# Mutating a minibinder against a mycobacterial methyltransferase

The target is an S-adenosyl-L-methionine-dependent methyltransferase from Mycobacteriaceae.

Target sequence: MILAAGMDARAYRLSWPDGTTVYELDQPEVIAAKAAALEGEQALCTRVAVGVDLTGDWTAALRANGFDDRRPTAWLAEGLLQYLDEAAVGTVFERVDALSATGSVLLYDVVGKTLLAAQLLAAVRQSMARNGAPWLFGTDQPAELAERHGWSAVVTDVAVPGNEWGRWFAPAVPMDVPDVPRGYFVEATK

Starting binder sequence: MREIIEEVFEIYLKEVGEDDEEAKEILKRFRKRGYFTREDTLKIAKNPLLGLYLYPFYFFLFFN

Backbone model:
Amino acid sequence: MILAAGMDARAYRLSWPDGTTVYELDQPEVIAAKAAALEGEQALCTRVAVGVDLTGDWTAALRANGFDDRRPTAWLAEGLLQYLDEAAVGTVFERVDALSATGSVLLYDVVGKTLLAAQLLAAVRQSMARNGAPWLFGTDQPAELAERHGWSAVVTDVAVPGNEWGRWFAPAVPMDVPDVPRGYFVEATK
Amino acid sequence: MREIIEEVFEIYLKEVGEDDEEAKEILKRFRKRGYFTREDTLKIAKNPLLGLYLYPFYFFLFFN
């Protein structure tokens, strides 16, 4: 179910150069719902939606449709990883790495374990699960997901860009403070 | 997704926001429209506990 979310979500991470094609990783049902909701809308950049269904070989589908793994690729995974189990998260990163030439960029967000397990949000998480959207994954080593494949990574607390744009509910707490519920934006470069 | 957001909003109101009249008005408008206005997303963004409770939907609320 989509609330008519626009493509403007990417604007508060990083500006993409004009003419960039962005490969957006998302769950297949989310992609279908977004496509239906955005019919007739003008995109701000070229994008290709990639369904990360573990039962299908989406890497083969990309190659069959002209994906060139010799050219650097821009990847985007927003609001995705918390809904995948750990094995599925591993598969996404393995496949992105295999498809990515040197100079590729992967932008992703991931929830921290403290946020995933926050007792204050227990009723919220139960509500999410009852509605078919359980939060399955979080990590307090957000860069490691990419670094295990040799990528370099820059990690930012989601609160930092949120506050810069006046769209966040709390001051950013330094990331070396333990046990703070937070989300992370990661910019990874191959 | 609308029903999940309403349920989470109700959890906020029940657990910590019983006297939060602004949040009650935001929820009322959301129920009628099916979306948050830009003005209401800014109000949510400046409310520490409501913002935290609605974290699962932050791409819809704060980066839309």
């Amino acid at each position: 179910m989509i609330l008519a979310a626009g493509m403007d979500a990417r604007a508060y991470r990083l500006s993409w150069p004009d003419g960039t094609t962005v490969y957006e990783l998302d769950q297949p049902e989310v992609i279908a719902a977004k496509a239906a909701a955005l019919e007739g809308e003008q995109a701000l950049c070229t994008r290709v939606a990639v369904g990360v269904d573990l039962t299908g070989d989406w890497t083969a589908a990309l190659r069959a449709n002209g994906f060139d793994d010799r050219r650097p690729t821009a990847w985007l995974a927003e609001g995705l990883l918390q809904y995948l189990d750990e094995a599925a998260v591993g598969t996404v990163f393995e496949r992105v790495d295999a498809l990515s030439a040197t100079g590729s960029v992967l932008l992703y967000d991931v929830v921290g374990k403290t946020l995933l397990a926050a007792q204050l949000l227990a009723a919220v998480r139960q509500s999410m699960a009852r509605n078919g959207a359980p939060w399955l994954f979080g990590t307090d080593q957000p860069a490691e997901l990419a670094e295990r494949h040799g990528w370099s990574a820059v990690v930012t607390d989601v609160a930092v860009p949120g506050n810069e744009w006046g769209r966040w509910f709390a001051p950013a707490v330094p990331m070396d403070v333990p046990d703070v519920p937070r989300g992370y934006f990661v910019e990874a470069t191959k | 997704m609308r029903e999940i957001i309403e349920e989470v909003f109700e959890i906020y109101l029940k657990e910590v926001g019983e006297d939060d009249e602004e949040a009650k008005e935001i929820l009322k408008r959301f129920r009628k429209r099916g979306y948050f206005t830009r003005e209401d997303t800014l109000k949510i963004a400046k409310n520490p506990l409501l913002g935290l409770y609605l974290y699962p939907f932050y791409f819809f609320l704060f980066f839309n």

Every structure and effect described here comes from computational prediction, not measurement.

## 1. Variant I4R

Following I4→R in the binder's first helix, predicted binding was essentially unaltered. A branched hydrophobic side chain became long and positively charged, but neither version could be placed reliably on the target. The starting design remained the reference, the best design so far.

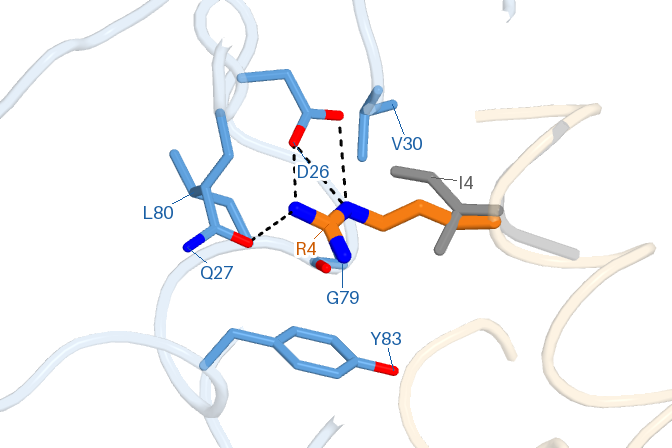
I4→R near target Q27, L80 and Y83, with the old binder laid onto the new pose (old side chain gray, new orange, target residues blue). In every panel, a dashed line is a polar contact in that particular model; the text goes by what most predictions agree on, which may be fewer bonds.

## 2. Variant M1I, F30Y, Y53F

With M1→I, F30→Y and Y53→F, predicted binding got worse. The binder's N-terminal residue became branched, helix 2 gained a hydroxyl and helix 4 lost one. With both poses uncertain, no contact could explain the decline, and the mutations were dropped.

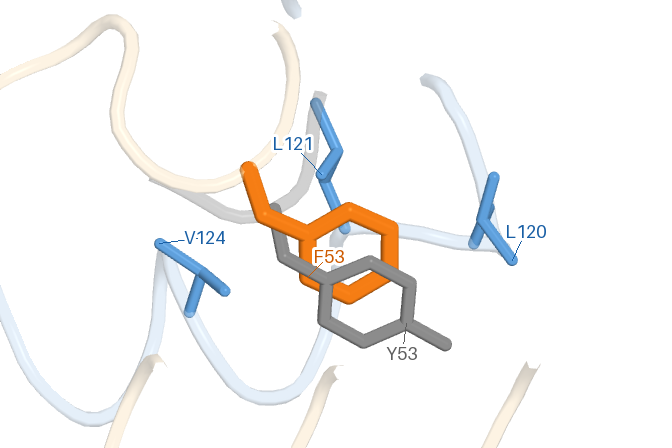
Y53→F with target L120, L121 and V124.

## 3. Variant F57S

The F57→S variant underperformed the reference in the prediction and was set aside. Replacing an aromatic ring in helix 4 with a small polar group may have removed useful hydrophobic surface, although neither design had a dependable pose to confirm this.

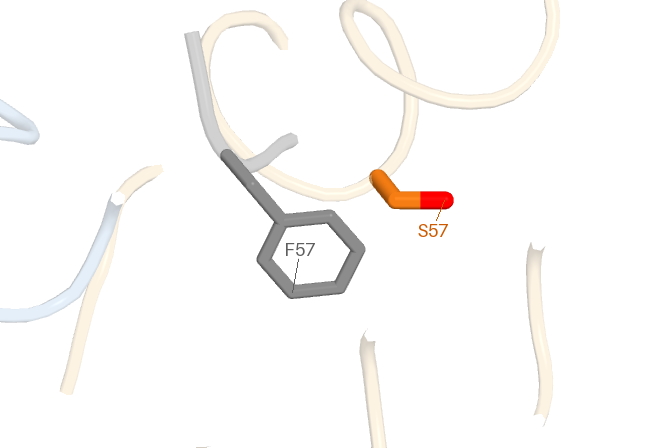
F57→S, with the old binder laid onto the new pose and no target residue close enough to draw.

## 4. Variant G34D, Y53F, Y55W

The variant carrying G34→D, Y53→F and Y55→W was predicted to bind less well than the reference. It replaced a flexible loop glycine with an acid and altered two aromatics in helix 4. Y53→F had now appeared in two rejected sets, but never alone, and the poses were again too uncertain to assign a cause.

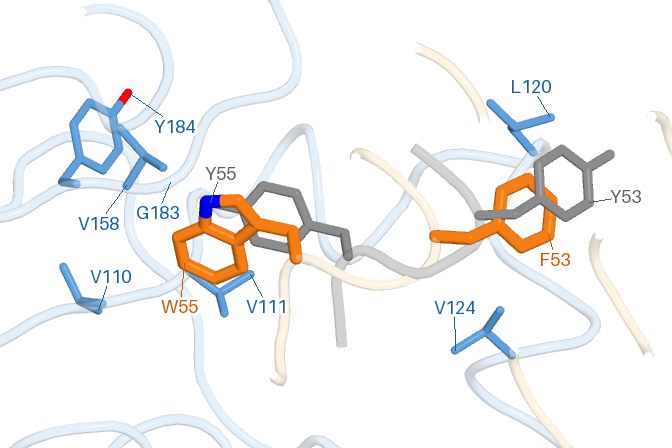
Y55→W and Y53→F with target V111, L120, V124 and G183.

## 5. Variant E7K

Following E7→K, predicted binding was reduced, so the glutamate stayed. This isolated charge reversal in helix 1 suggested that an acid suited the position better than a base, though no partner on the target could be identified.

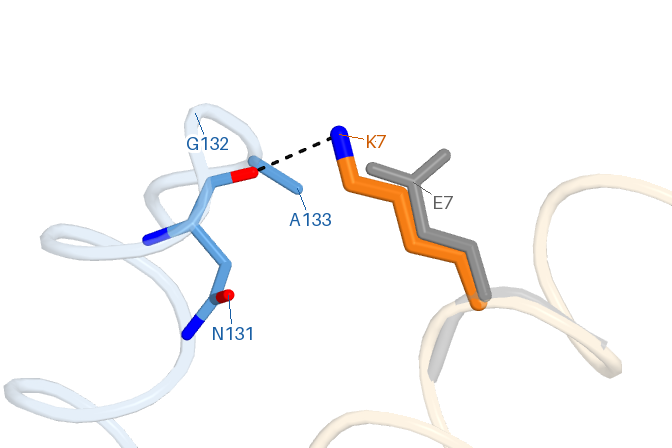
E7→K near target N131, G132 and A133, with the old binder laid onto the new pose.

## 6. Variant L42R

With L42→R, predicted binding stayed about where it was. Trading a hydrophobic side chain for a charged one in helix 3 left the pose unresolved, so the tie said little about this position's needs. The reference was unchanged.

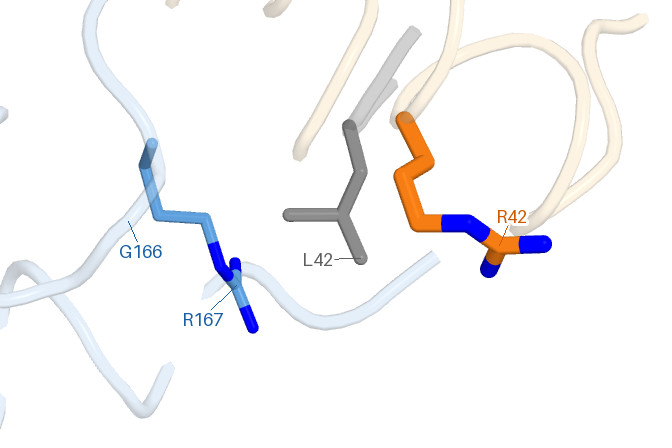
L42→R with target G166 and R167.

## 7. Variant L42D, Y53K, F62M

Together, L42→D, Y53→K and F62→M fell short of the reference in predicted binding and were discarded. They added charges to helices 3 and 4 and removed aromatic rings from helices 4 and 5. No trustworthy contacts were available to separate these effects.

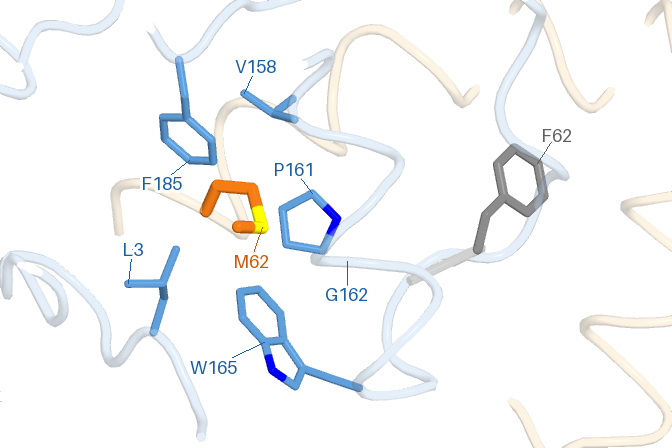
F62→M near target V158, W165 and F185, with the old binder laid onto the new pose.

## 8. Variant R2Y, A45F, L52D

The variant with R2→Y, A45→F and L52→D was expected to bind more weakly than the reference and was not kept. Helices 1 and 3 gained bulky rings, and helix 4 gained an acid. Crowding or burial of a charge could have been costly, but the uncertain poses established neither.

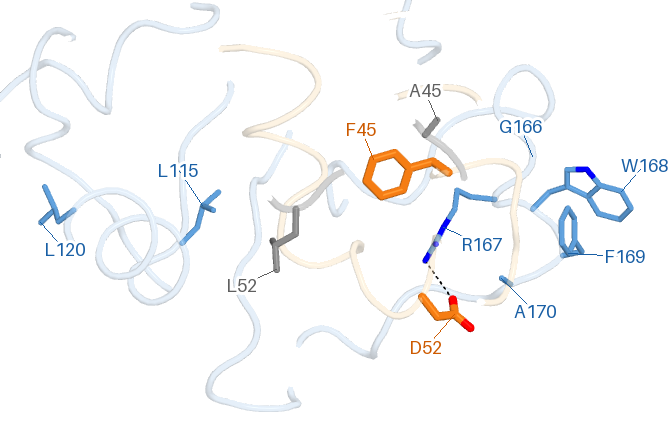
A45→F and L52→D with target L115, L120, R167 and F169.

## 9. Variant E3L

Following E3→L, predicted binding was practically the same. Leucine removed a negative charge near the start of helix 1 without settling the binder onto the target. The starting design remained the reference.

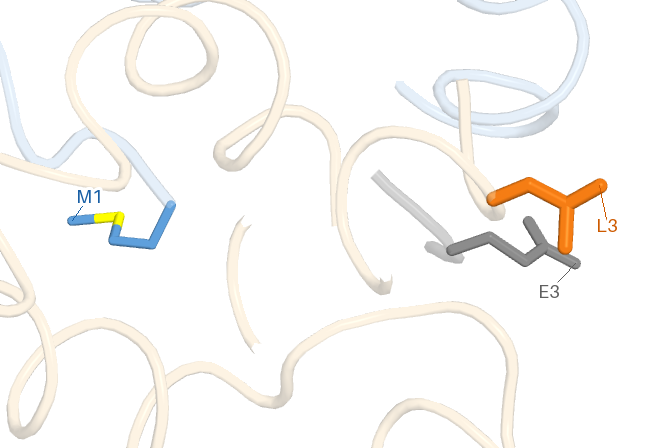
E3→L with target M1.

## 10. Variant T41E, F59P, L61I

With T41→E, F59→P and L61→I, predicted binding improved, and this variant became the reference. A credible pose now emerged. In helix 3, E41 formed a salt bridge with target R167, a pairing that neutral threonine could not offer. In helix 5, P59 rested against target M7, while I61 only grazed R167.

Charge pairing and proline's restriction of the backbone were both plausible contributors, but no mutation was tested alone.

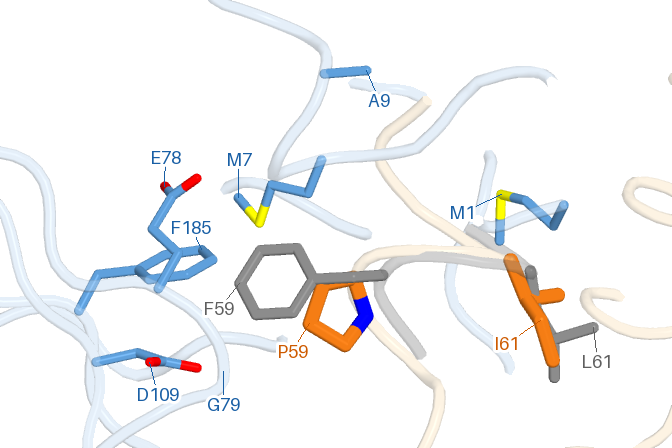
F59→P and L61→I with target M7, A9, E78 and F185.

## 11. Variant F30Y, I44L, F63L

The combination of F30→Y, I44→L and F63→L fell far below the reference in predicted binding and was rejected. The pose became unreliable.

In the reference, binder F30 had no consistent target contact and I44 only brushed target F169. F63, in helix 5, lay against target M7, V158, P161, G162, W168 and F185. Losing so well surrounded a ring was the likeliest explanation, although the other mutations could have disturbed the binder's fold.

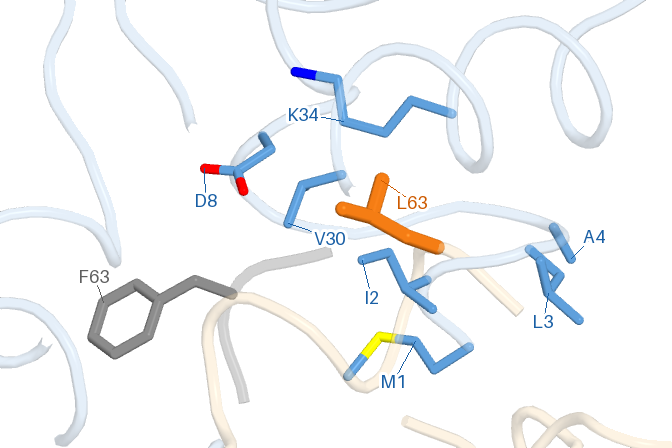
F63→L near target L3, A4 and D8, with the variant laid onto the earlier design's pose.

## 12. Variant P59G, F60W, F63L

The variant with P59→G, F60→W and F63→L was predicted to bind far less well than the reference and was dropped. Binder P59 had touched target M7, and F60 had touched target D8, but the variant had no dependable placement.

Glycine may have loosened helix 5, and tryptophan may have crowded it. F63→L was common to two large losses, which strengthened the suspicion against it without isolating its effect.

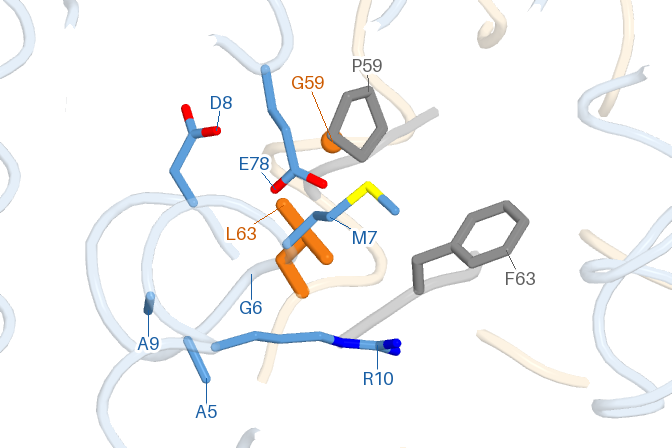
F63→L and P59→G near target G6, M7 and D8, with the variant laid onto the earlier design's pose.

## 13. Variant L52V

Following L52→V, predicted binding was sharply reduced, and leucine was retained. From helix 4, L52 had reached both L121 and F169 of the target; with valine, the pose was no longer secure. Valine is also hydrophobic, but it is shorter and less favorable in helices, so reach and shape probably mattered.

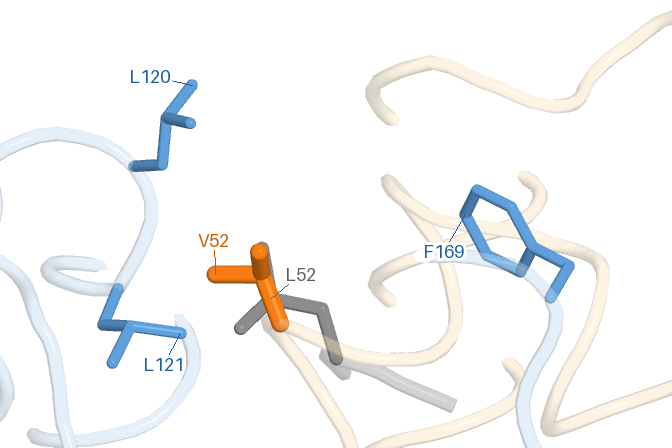
L52→V with target L120, L121 and F169.

## 14. Variant F62L

With F62→L, predicted binding got much worse, so phenylalanine stayed. Its ring in helix 5 had nestled against target R167, W168 and F169, whereas the leucine variant had no well-defined pose. A flat aromatic face probably suited the arginine and two rings better than an aliphatic side chain did.

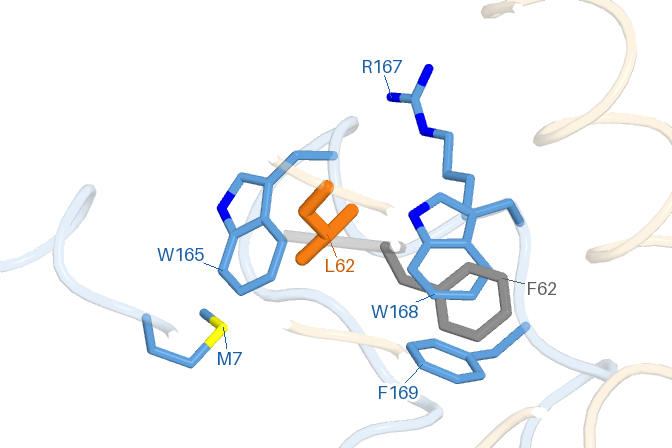
F62→L with target R167, W168 and F169.

## 15. Variant I4L

The I4→L variant outperformed the reference in the prediction and replaced it. Binder I4 had contacted only target N131, while leucine reached M128 as well. Elsewhere, binder Y55 gained contact with target W135.

Leucine branches farther from the backbone and favors helices, which may have improved the fit of helix 1. Arginine had made no clear difference here, but it was tried before the binder had a settled pose.

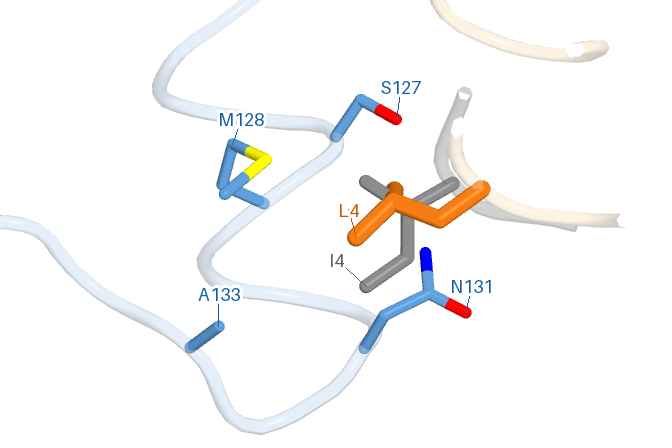
I4→L with target S127, M128 and N131.

## 16. Variant V8I, R38A, Y53N

The variant with V8→I, R38→A and Y53→N was expected to bind far more weakly than the reference and was discarded. Its pose could not be trusted.

Binder V8 had touched target V124, and Y53 had covered target L120, L121 and V124. Small, polar asparagine probably served that hydrophobic patch poorly, and isoleucine may have crowded it. R38→A removed a positive charge close to target R167, which might have helped, but any benefit was hidden in the combination.

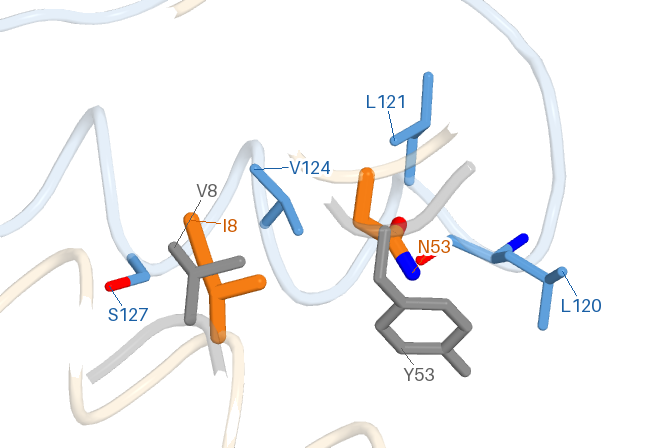
Y53→N and V8→I with target L120, L121 and V124.

## 17. Variant K46Q, L54M, F60S

Following K46→Q, L54→M and F60→S, predicted binding was greatly enhanced, and all three were kept. None of the old side chains had a persistent target contact in the reference, not even F60, which had touched D8 in an earlier pose. M54 and S60 had none either, but Q46, in helix 3, lay against target G166 and hydrogen-bonded to its backbone.

Helix 4 also changed partners. Binder L52 gained target L115, and Y55 gained packing against target V111 and G183 while losing W135 and its hydrogen bond to the G183 backbone. Binder P56 lost target M128. The new glutamine bond, less positive charge near R167 and this repacking could all have contributed.

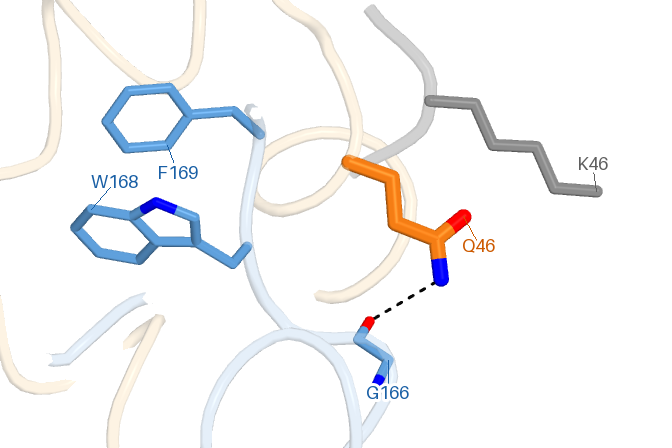
K46→Q with target G166, W168 and F169.

## What the predictions favor

Variant 17 was the best design overall, with a confidently modelled interface and far better predicted binding than the start. It carried I4→L, T41→E, K46→Q, L54→M, F59→P, F60→S and L61→I.

Final binder sequence: MRELIEEVFEIYLKEVGEDDEEAKEILKRFRKRGYFTREDELKIAQNPLLGLYMYPFYPSIFFN

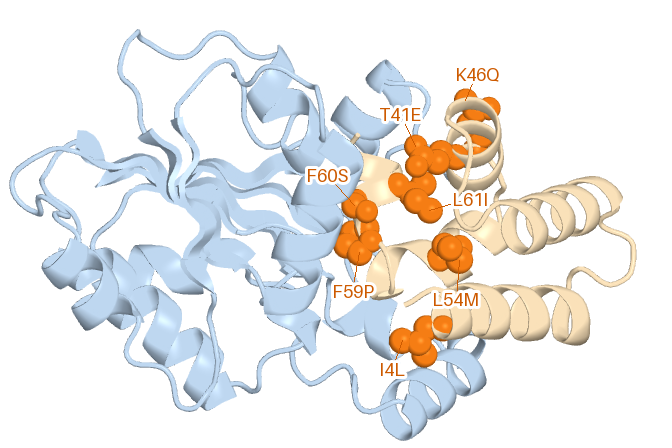
The final complex, with the target pale blue, the binder pale orange and side chains that differ from the start shown as orange spheres.

The predictions favored a hydrophobic center with closely fitting side chains. Single mutations supported leucine at binder position 52, finally against target L115, L121 and F169, and phenylalanine at 62, against target W168 and F169. They also favored leucine at 4, whose only final contact was target N131. With less direct evidence, aromatics suited binder position 53 on target L120, L121 and V124, position 55 on V111, L115, W168 and F169, position 57 on M128, and position 63 on V158 and F185.

Polar contacts surrounded this center. The models favored acids at binder positions 7 and 41, paired with target R130 and R167 respectively, and a neutral amide at 46 for the target's G166 backbone. Binder backbone atoms at 56, 57, 61 and 64 added hydrogen bonds to target Q82, Y83 and R167.

The predictions argued against shortening binder L52, replacing the rings at 57 or 62 with smaller groups, or reversing the charge of E7. Changes to Y53 and F63 also looked risky, though they were made only in combinations. Binder R38 remained near the like charge of target R167, and whether removing it alone would help was left untested.